The starting design was a 113-residue nanobody (VHH) modelled against a BIG2 domain-containing protein from the Bacteroidota/Chlorobiota group, possibly a single domain of it. All structures and effects described here were computed, and remain plausible but untested predictions. Numbering is sequential along each chain and follows no antibody scheme.

Target sequence: MKIEMLLLTVISLFALSCSTEPEPRAHIAVFPTTMTLKVGTSRPASAIVRDYKGIAPTIVWFSRGGAVALFPVSGTLVTVTGRQVGVDAARATVSSYTVDDGFLTVTVTR

Starting design: DVQLQASGGGSVQAGGSLRLSCVASQNISRFYFMGWYRQVPGSQRERVALIRGGSTTYAGSVEGRFTISRDNAKNSIYLQMNNLKPEDSAVYYCRAATWDDYWGQGTQVTVSS

Predicted structure:
Amino acid sequence: MKIEMLLLTVISLFALSCSTEPEPRAHIAVFPTTMTLKVGTSRPASAIVRDYKGIAPTIVWFSRGGAVALFPVSGTLVTVTGRQVGVDAARATVSSYTVDDGFLTVTVTR
Amino acid sequence: DVQLQASGGGSVQAGGSLRLSCVASQNISRFYFMGWYRQVPGSQRERVALIRGGSTTYAGSVEGRFTISRDNAKNSIYLQMNNLKPEDSAVYYCRAATWDDYWGQGTQVTVSS
Repeated sequence: MKIEMLLLTVISLFALSCSTEPEPRAHIAVFPTTMTLKVGTSRPASAIVRDYKGIAPTIVWFSRGGAVALFPVSGTLVTVTGRQVGVDAARATVSSYTVDDGFLTVTVTR
Repeated sequence: DVQLQASGGGSVQAGGSLRLSCVASQNISRFYFMGWYRQVPGSQRERVALIRGGSTTYAGSVEGRFTISRDNAKNSIYLQMNNLKPEDSAVYYCRAATWDDYWGQGTQVTVSS
């Protein structure tokens, strides 16, 4: 009577957590995710909402600090302008708090 | 730091009205993005009304019945809720956003049929 053979078979089958895997969370993909600008220059960035059911809400952009300016403040396309030397960021968000934000890190150089 | 204080909830019969208030601890004129959200237990919060710059938008289920407004002098936003229905019963939260998100603590609205 060998109890050892039963223990080996039980251990290997705990992968049966049938995940009621949550549906993928809606999120904002930002392109690019990093950028370098000289003071007084501009580059475009874009964002799109992915995995959202229905018509996605309008994207709104916020800067973290004062080293960059963003225009326009809403829509899928934004122009990023370097204002001061430093490291800054842009946040892309929507009115639905169930959508994960997107971020762009911006380095502004002389 | 910004604190938001929501008030004005209560119990009303269907067809009634309520006015919610949200007072901010700082000057609200600097917030591009403010609004009202509501949540029924077991569900996600849903957007009810949004003021963005000078524009307003509403959830389809409340359009024509609810009006969001802003009073910069009182550092407040309001939600006038008319012709209330039982399905409007929820905790109502105000939100203000910049780089950071700020939420009020919520105020309960209960509409009985």

The nanobody met the target with all three CDRs and part of its framework. In CDR3, W99 lay against target S63, R64, A89, A90, R91 and F103, and A97 against target F62. Target R91 formed hydrogen bonds with the backbone of binder T98 and W99 and a salt bridge with binder D101, while the like-charged binder R95 sat nearby. Binder Y32 and R52 covered target V60, with Y32 also reaching target V73. Binder F33, Y37, R47 and L50 gathered around target loop residue S95. Further along that loop, framework R45 and W103 met target Y97, and framework Q44 met target T98.

Each round introduced one or two substitutions into the parent, the best design up to that point, and was judged against it.

In round 1, the model output for W99T in CDR3 was impaired binding. The tryptophan had touched six target residues, whereas the variant could not be placed with confidence. A small, polar threonine probably could not cover the surface spanned by the indole ring. The substitution was discarded.

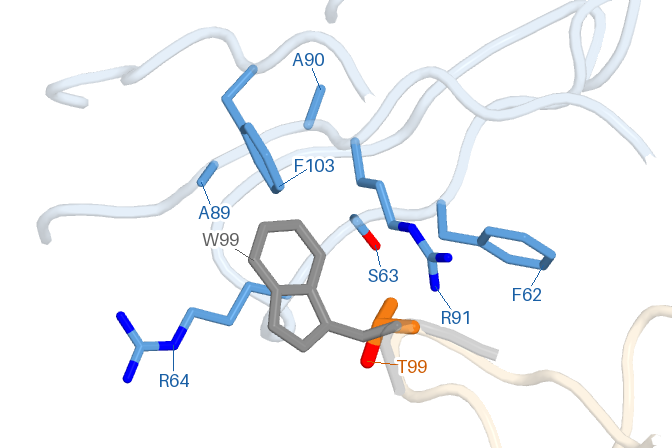
W99T laid onto the parent's pose near target F62, R64, R91 and F103, with the old side chain in gray, the new one in orange and target residues in blue. The close-ups each come from a single predicted structure, whose polar contacts are dashed; a bond that most other predictions lack is treated as absent in the text.

Carrying F33I in CDR1, the binder of round 2 was predicted to attach less firmly. The phenylalanine had rested against target S95, and with isoleucine no reliable binding mode emerged. Both residues are hydrophobic, so shape may have mattered, as isoleucine branches close to the backbone. F33 stayed in the parent.

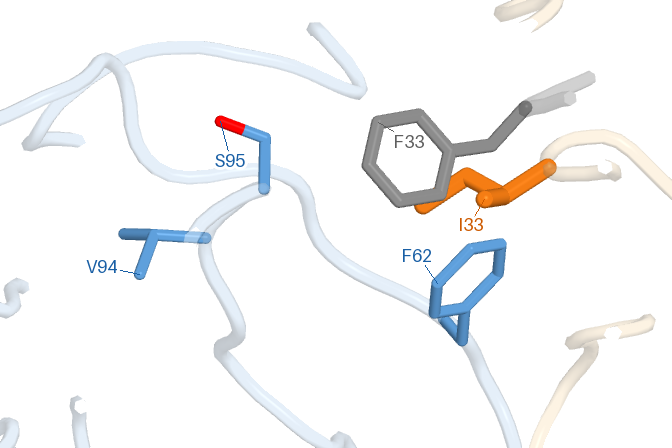
F33I with target F62, V94 and S95.

With W99L in round 3, predicted binding went down. The broad tryptophan contact again gave way to an uncertain pose. Leucine preserved hydrophobicity, which suggested that the site also needed the size or flatness of the ring. W99 was retained.

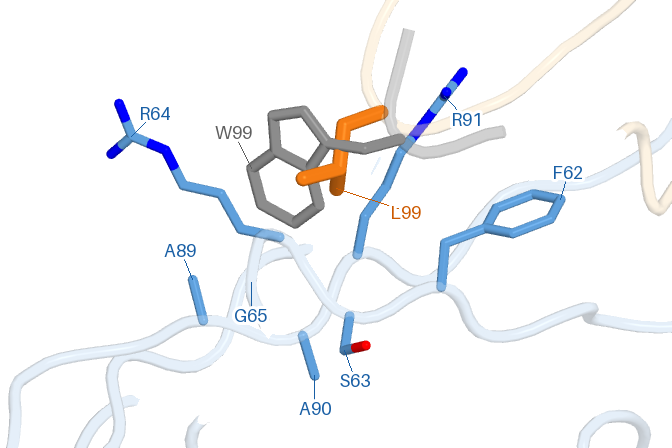
W99L laid onto the parent's pose, with target F62, R64, A89 and R91.

In round 4, the predicted engagement of the CDR2 variant L50I intensified greatly. Both isomers contacted target S95, and the new contacts arose elsewhere: binder F33 gained target V60 and V94, and binder R52 gained target T58. Moving the side-chain branch probably adjusted how neighbouring residues sat against the target. This variant became the parent.

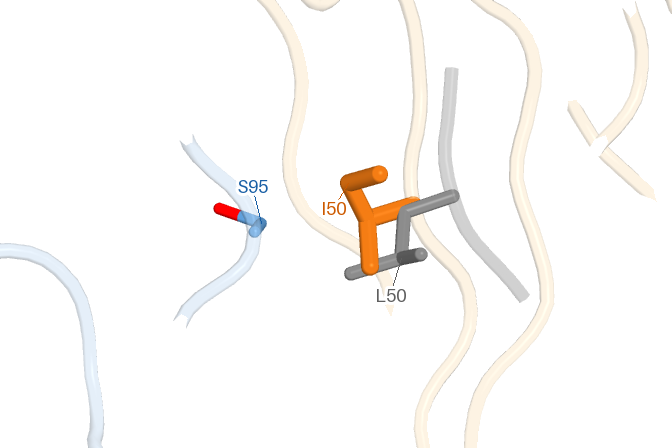
L50I beside target S95.

As a variant of that parent, Y32F in CDR1 was a weaker predicted binder in round 5. The tyrosine had contacted target V60, V73 and S74 and formed a hydrogen bond with S74. Phenylalanine kept all three neighbours but lost the bond, making the missing hydroxyl the likely cause. The tyrosine was kept.

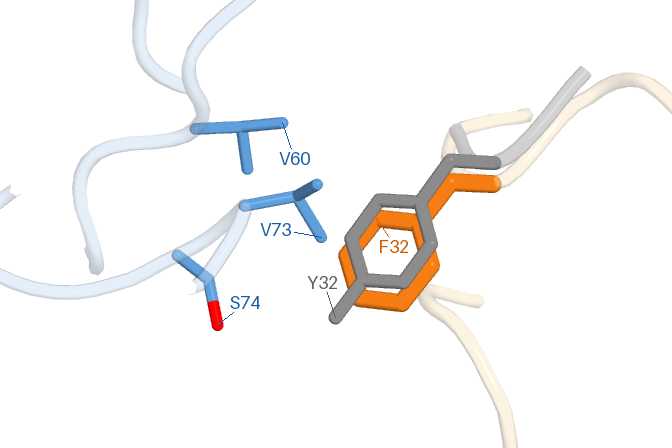
Y32F with target V60, V73 and S74.

Round 6 combined F33L in CDR1 with D100W in CDR3, and the model indicated improved binding. F33 had lain against target V60, V94 and S95, while the smaller leucine only grazed target F62, T93, V94 and S95. Binder position 100 merely brushed target R91 both before and after. These contacts did not explain the gain, and neither substitution could be credited alone. Both were carried forward.

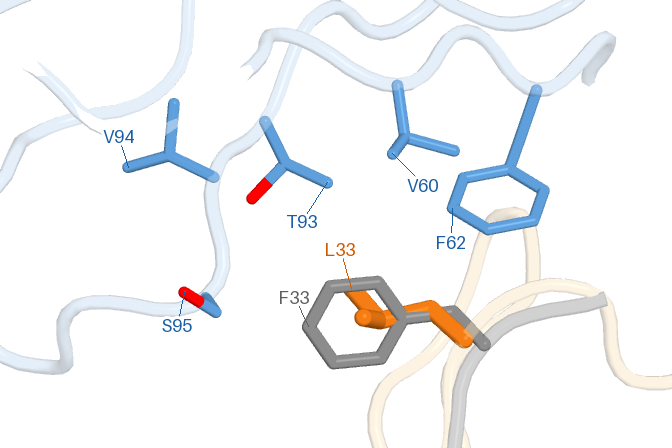
F33L with target V60, F62, T93, V94 and S95.

With R52H in CDR2, the binder of round 7 was expected to hold the target less firmly. The long arginine had stretched across target T58 and V60, whereas histidine made only marginal contact with T58, probably for lack of reach. Binder Y32 regained its hydrogen bond to target S74, absent from this parent, but that did not compensate. The variant was dropped.

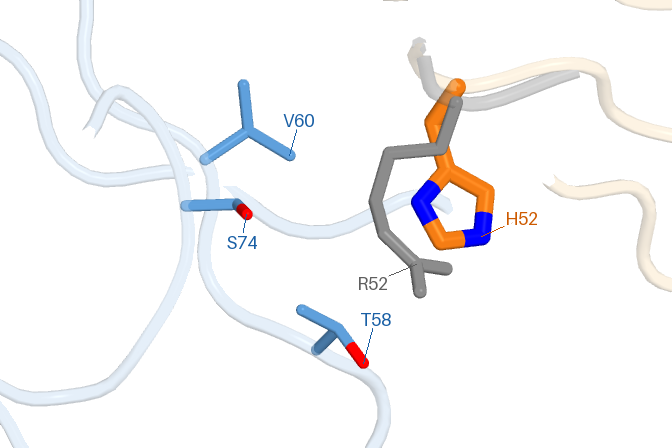
R52H with target T58, V60 and S74.

Predicted binding fell sharply with W99M in round 8. The tryptophan had still held its six target neighbours, but the methionine variant had no dependable pose. A long, flexible side chain apparently replaced the rigid indole no better than threonine or leucine had. W99 remained.

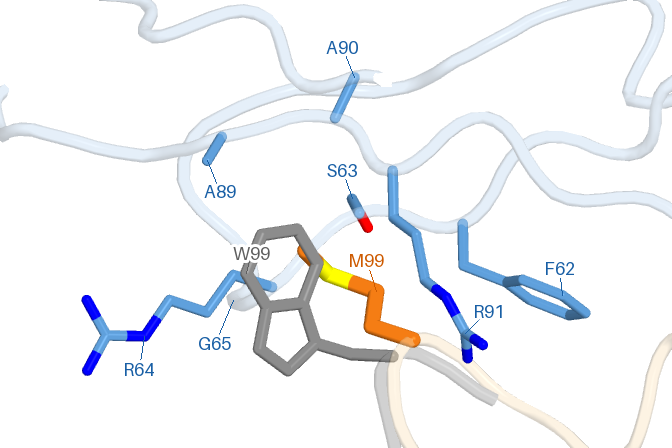
W99M laid onto the parent's pose, with target F62, R64, A89 and R91.

In round 9, the engagement of the CDR2 variant T57S likely remained about steady in the model. Neither residue made a lasting contact with the target, so removing a methyl group presumably had little to disturb. The parent kept T57.

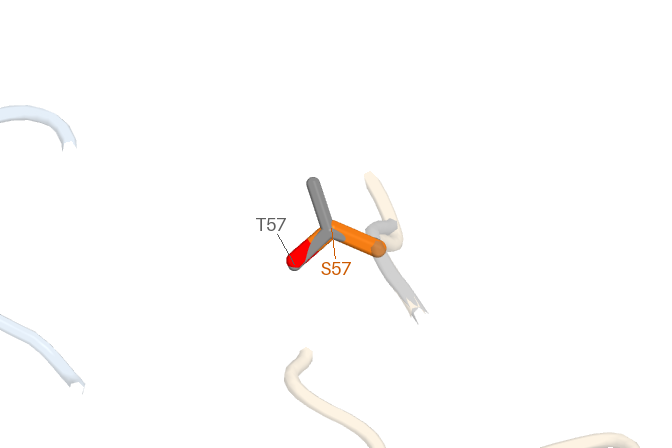
T57S, with no target residue close enough to be drawn.

The round 10 variant, with Y32L in CDR1 and R95Q in CDR3, was a much weaker predicted binder. It gave up the ring that had covered target V60, V73 and S74, along with the positive charge near target R91, and its placement became uncertain. Any relief of charge repulsion was evidently insufficient, although the two effects could not be separated. Neither substitution was kept.

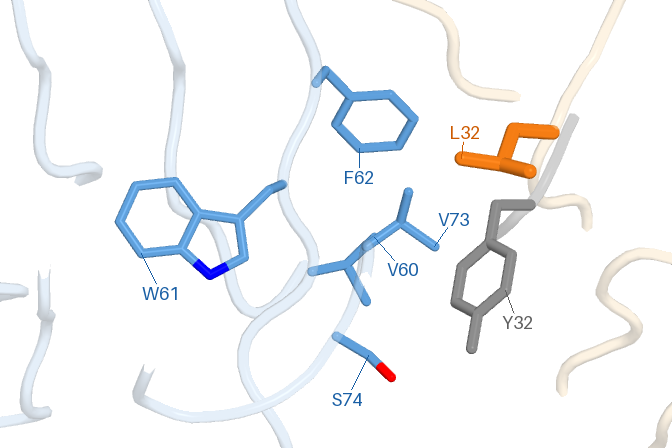
Y32L with target V60, F62, V73 and S74.

For the reversion I50L in round 11, the model gave severely impaired binding. Leucine still touched target S95, but binder R47 no longer rested against that serine. Together with round 4, this showed a preference for isoleucine in two backgrounds, probably acting through neighbouring side chains. I50 was retained.

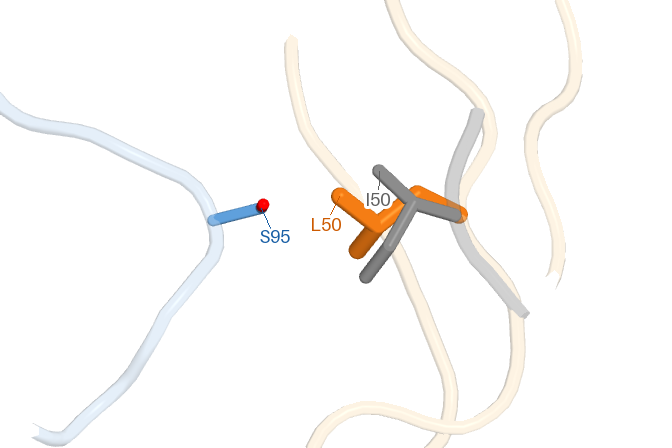
I50L beside target S95.

Bearing T98F in CDR3, the binder of round 12 was predicted to attach far less firmly. The threonine had bonded to target R91 through its backbone, and the variant found no settled position. Phenylalanine has the same backbone groups, so the loss may have come from a change in loop conformation or from crowding. The substitution was discarded.

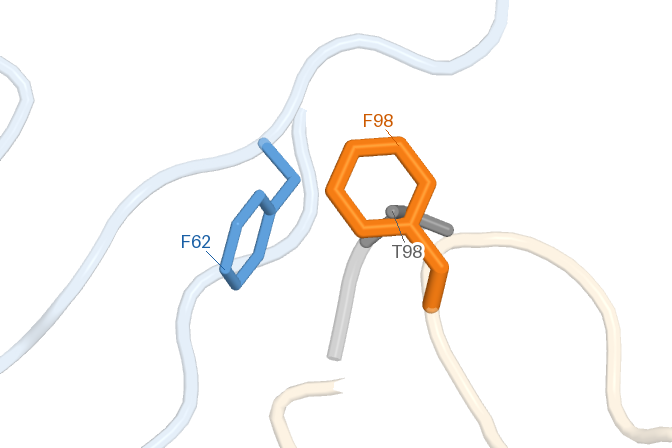
T98F near target F62.

With A97G in CDR3, computed binding dropped steeply in round 13. The alanine methyl group had rested against target F62, and without it the model could not dock the binder reliably. Glycine removed that nonpolar contact and may also have loosened the loop leading to binder W99. The parent was unchanged.

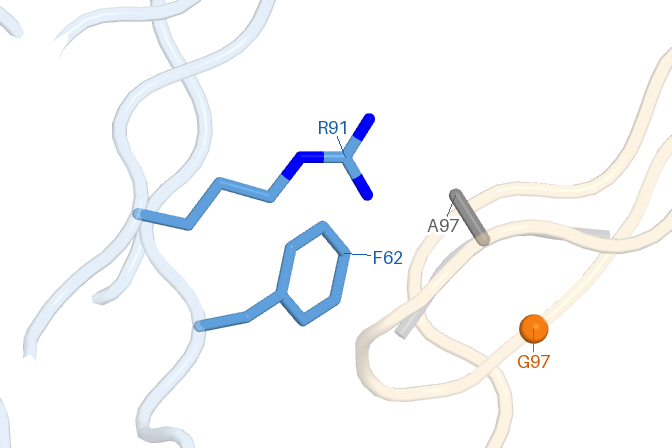
A97G laid onto the parent's pose, with target F62 and R91.

In round 14, the modelled engagement of the CDR3 variant combining R95V and T98K faded markedly. No trustworthy pose remained. Valine removed one positive charge near target R91, but lysine introduced another at a position whose backbone had bonded to that arginine. Either change could have been responsible, and both were dropped.

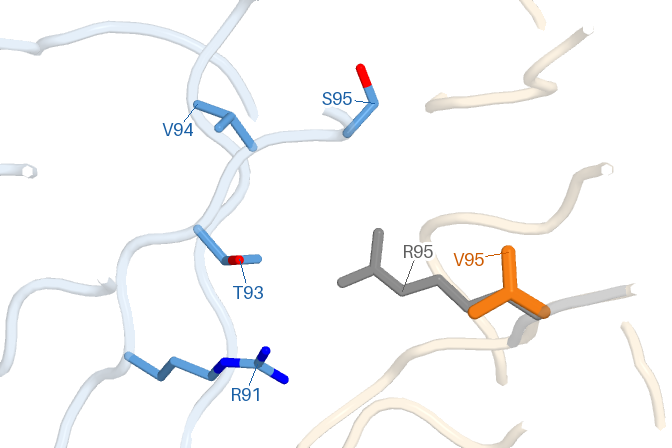
R95V laid onto the parent's pose, with target R91, T93, V94 and S95.

The round 15 variant, pairing R95F with W100D in CDR3, was a far weaker binder by prediction. In the parent, binder R95 had been close to target R91 and binder W100 had just grazed it. Removing a like charge and restoring an acid might have suited that arginine, yet the variant's pose was unresolved. The contacts offered no clear explanation, and the pair was not adopted.

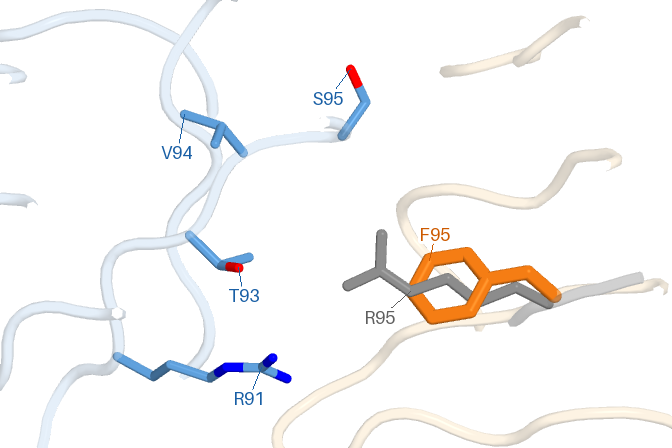
R95F laid onto the parent's pose, with target R91, T93, V94 and S95.

In round 16, the model output for T98S with D101A, both in CDR3, was greatly impaired binding. Both original residues had held target R91, one through a backbone hydrogen bond and the other through a salt bridge, and the variant could not be positioned reliably. Loss of the carboxylate was a plausible cause, but the loop may also have depended on threonine's branched shape. The parent kept both residues.

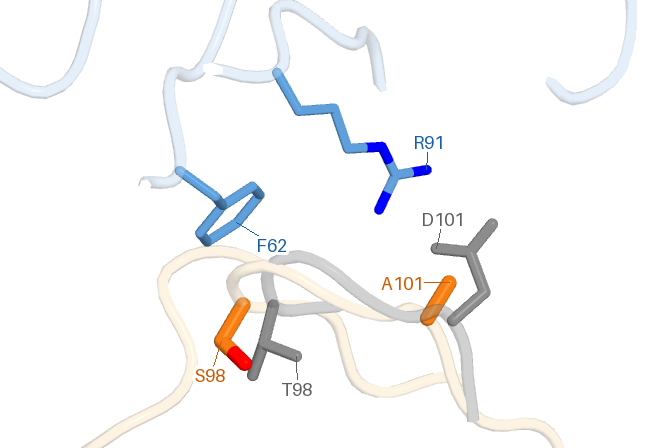
T98S and D101A laid onto the parent's pose, with target F62 and R91.

Carrying A97V in CDR3, the binder of round 17 was predicted to attach more firmly. Valine kept the contact with target F62, while binder R45 gained a backbone hydrogen bond with target Y97 and binder R95 gained a bond to the backbone of target S95. The progression from glycine through alanine to valine suggested that more nonpolar bulk against F62 seated the binder better. The substitution was kept.

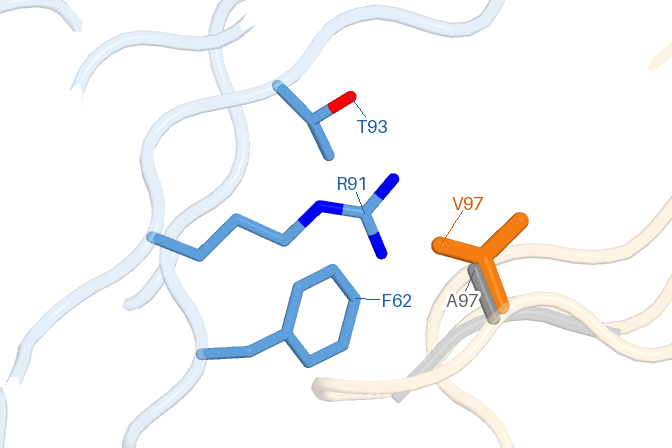
A97V with target F62, R91 and T93.

This variant was the best design overall. It differed from the start by F33L, L50I, A97V and D100W, was predicted to bind far better, and had a confidently modelled interface.

Final design: DVQLQASGGGSVQAGGSLRLSCVASQNISRFYLMGWYRQVPGSQRERVAIIRGGSTTYAGSVEGRFTISRDNAKNSIYLQMNNLKPEDSAVYYCRAVTWWDYWGQGTQVTVSS

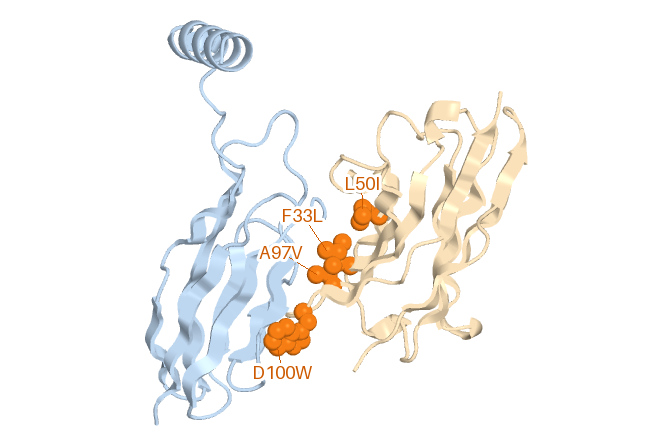
The final complex, with the target in pale blue, the binder in pale orange and the side chains that differ from the start as orange spheres.

The predictions favored a CDR3 built around target R91 and F62. This meant tryptophan at binder position 99 to span the surface around R91, valine at 97 against F62, and threonine at 98 with its backbone bonded to R91. Aspartate at binder position 101 supplied a salt bridge, though its contribution was never isolated. Around target V60, the model preferred tyrosine at binder position 32 and a long arginine at 52.

At the target loop bearing S95 and Y97, the predictions favored isoleucine over leucine at binder position 50, alongside the untested framework contacts of Y37, R45, R47 and W103. Binder R95 also bonded to this loop in the final design. Despite its like charge near target R91, every variant lacking it fared far worse, although each carried a second substitution. Binder L33 and W100 were supported only as a pair, and position 57 tolerated serine.

The changes to avoid, according to the model, were smaller non-aromatic residues at binder position 99, glycine at 97, phenylalanine at 98, histidine at 52, isoleucine at 33 and loss of the tyrosine hydroxyl at 32. Overall, the predictions favored preserving the large anchoring side chains and refining the shape of the hydrophobic residues near them.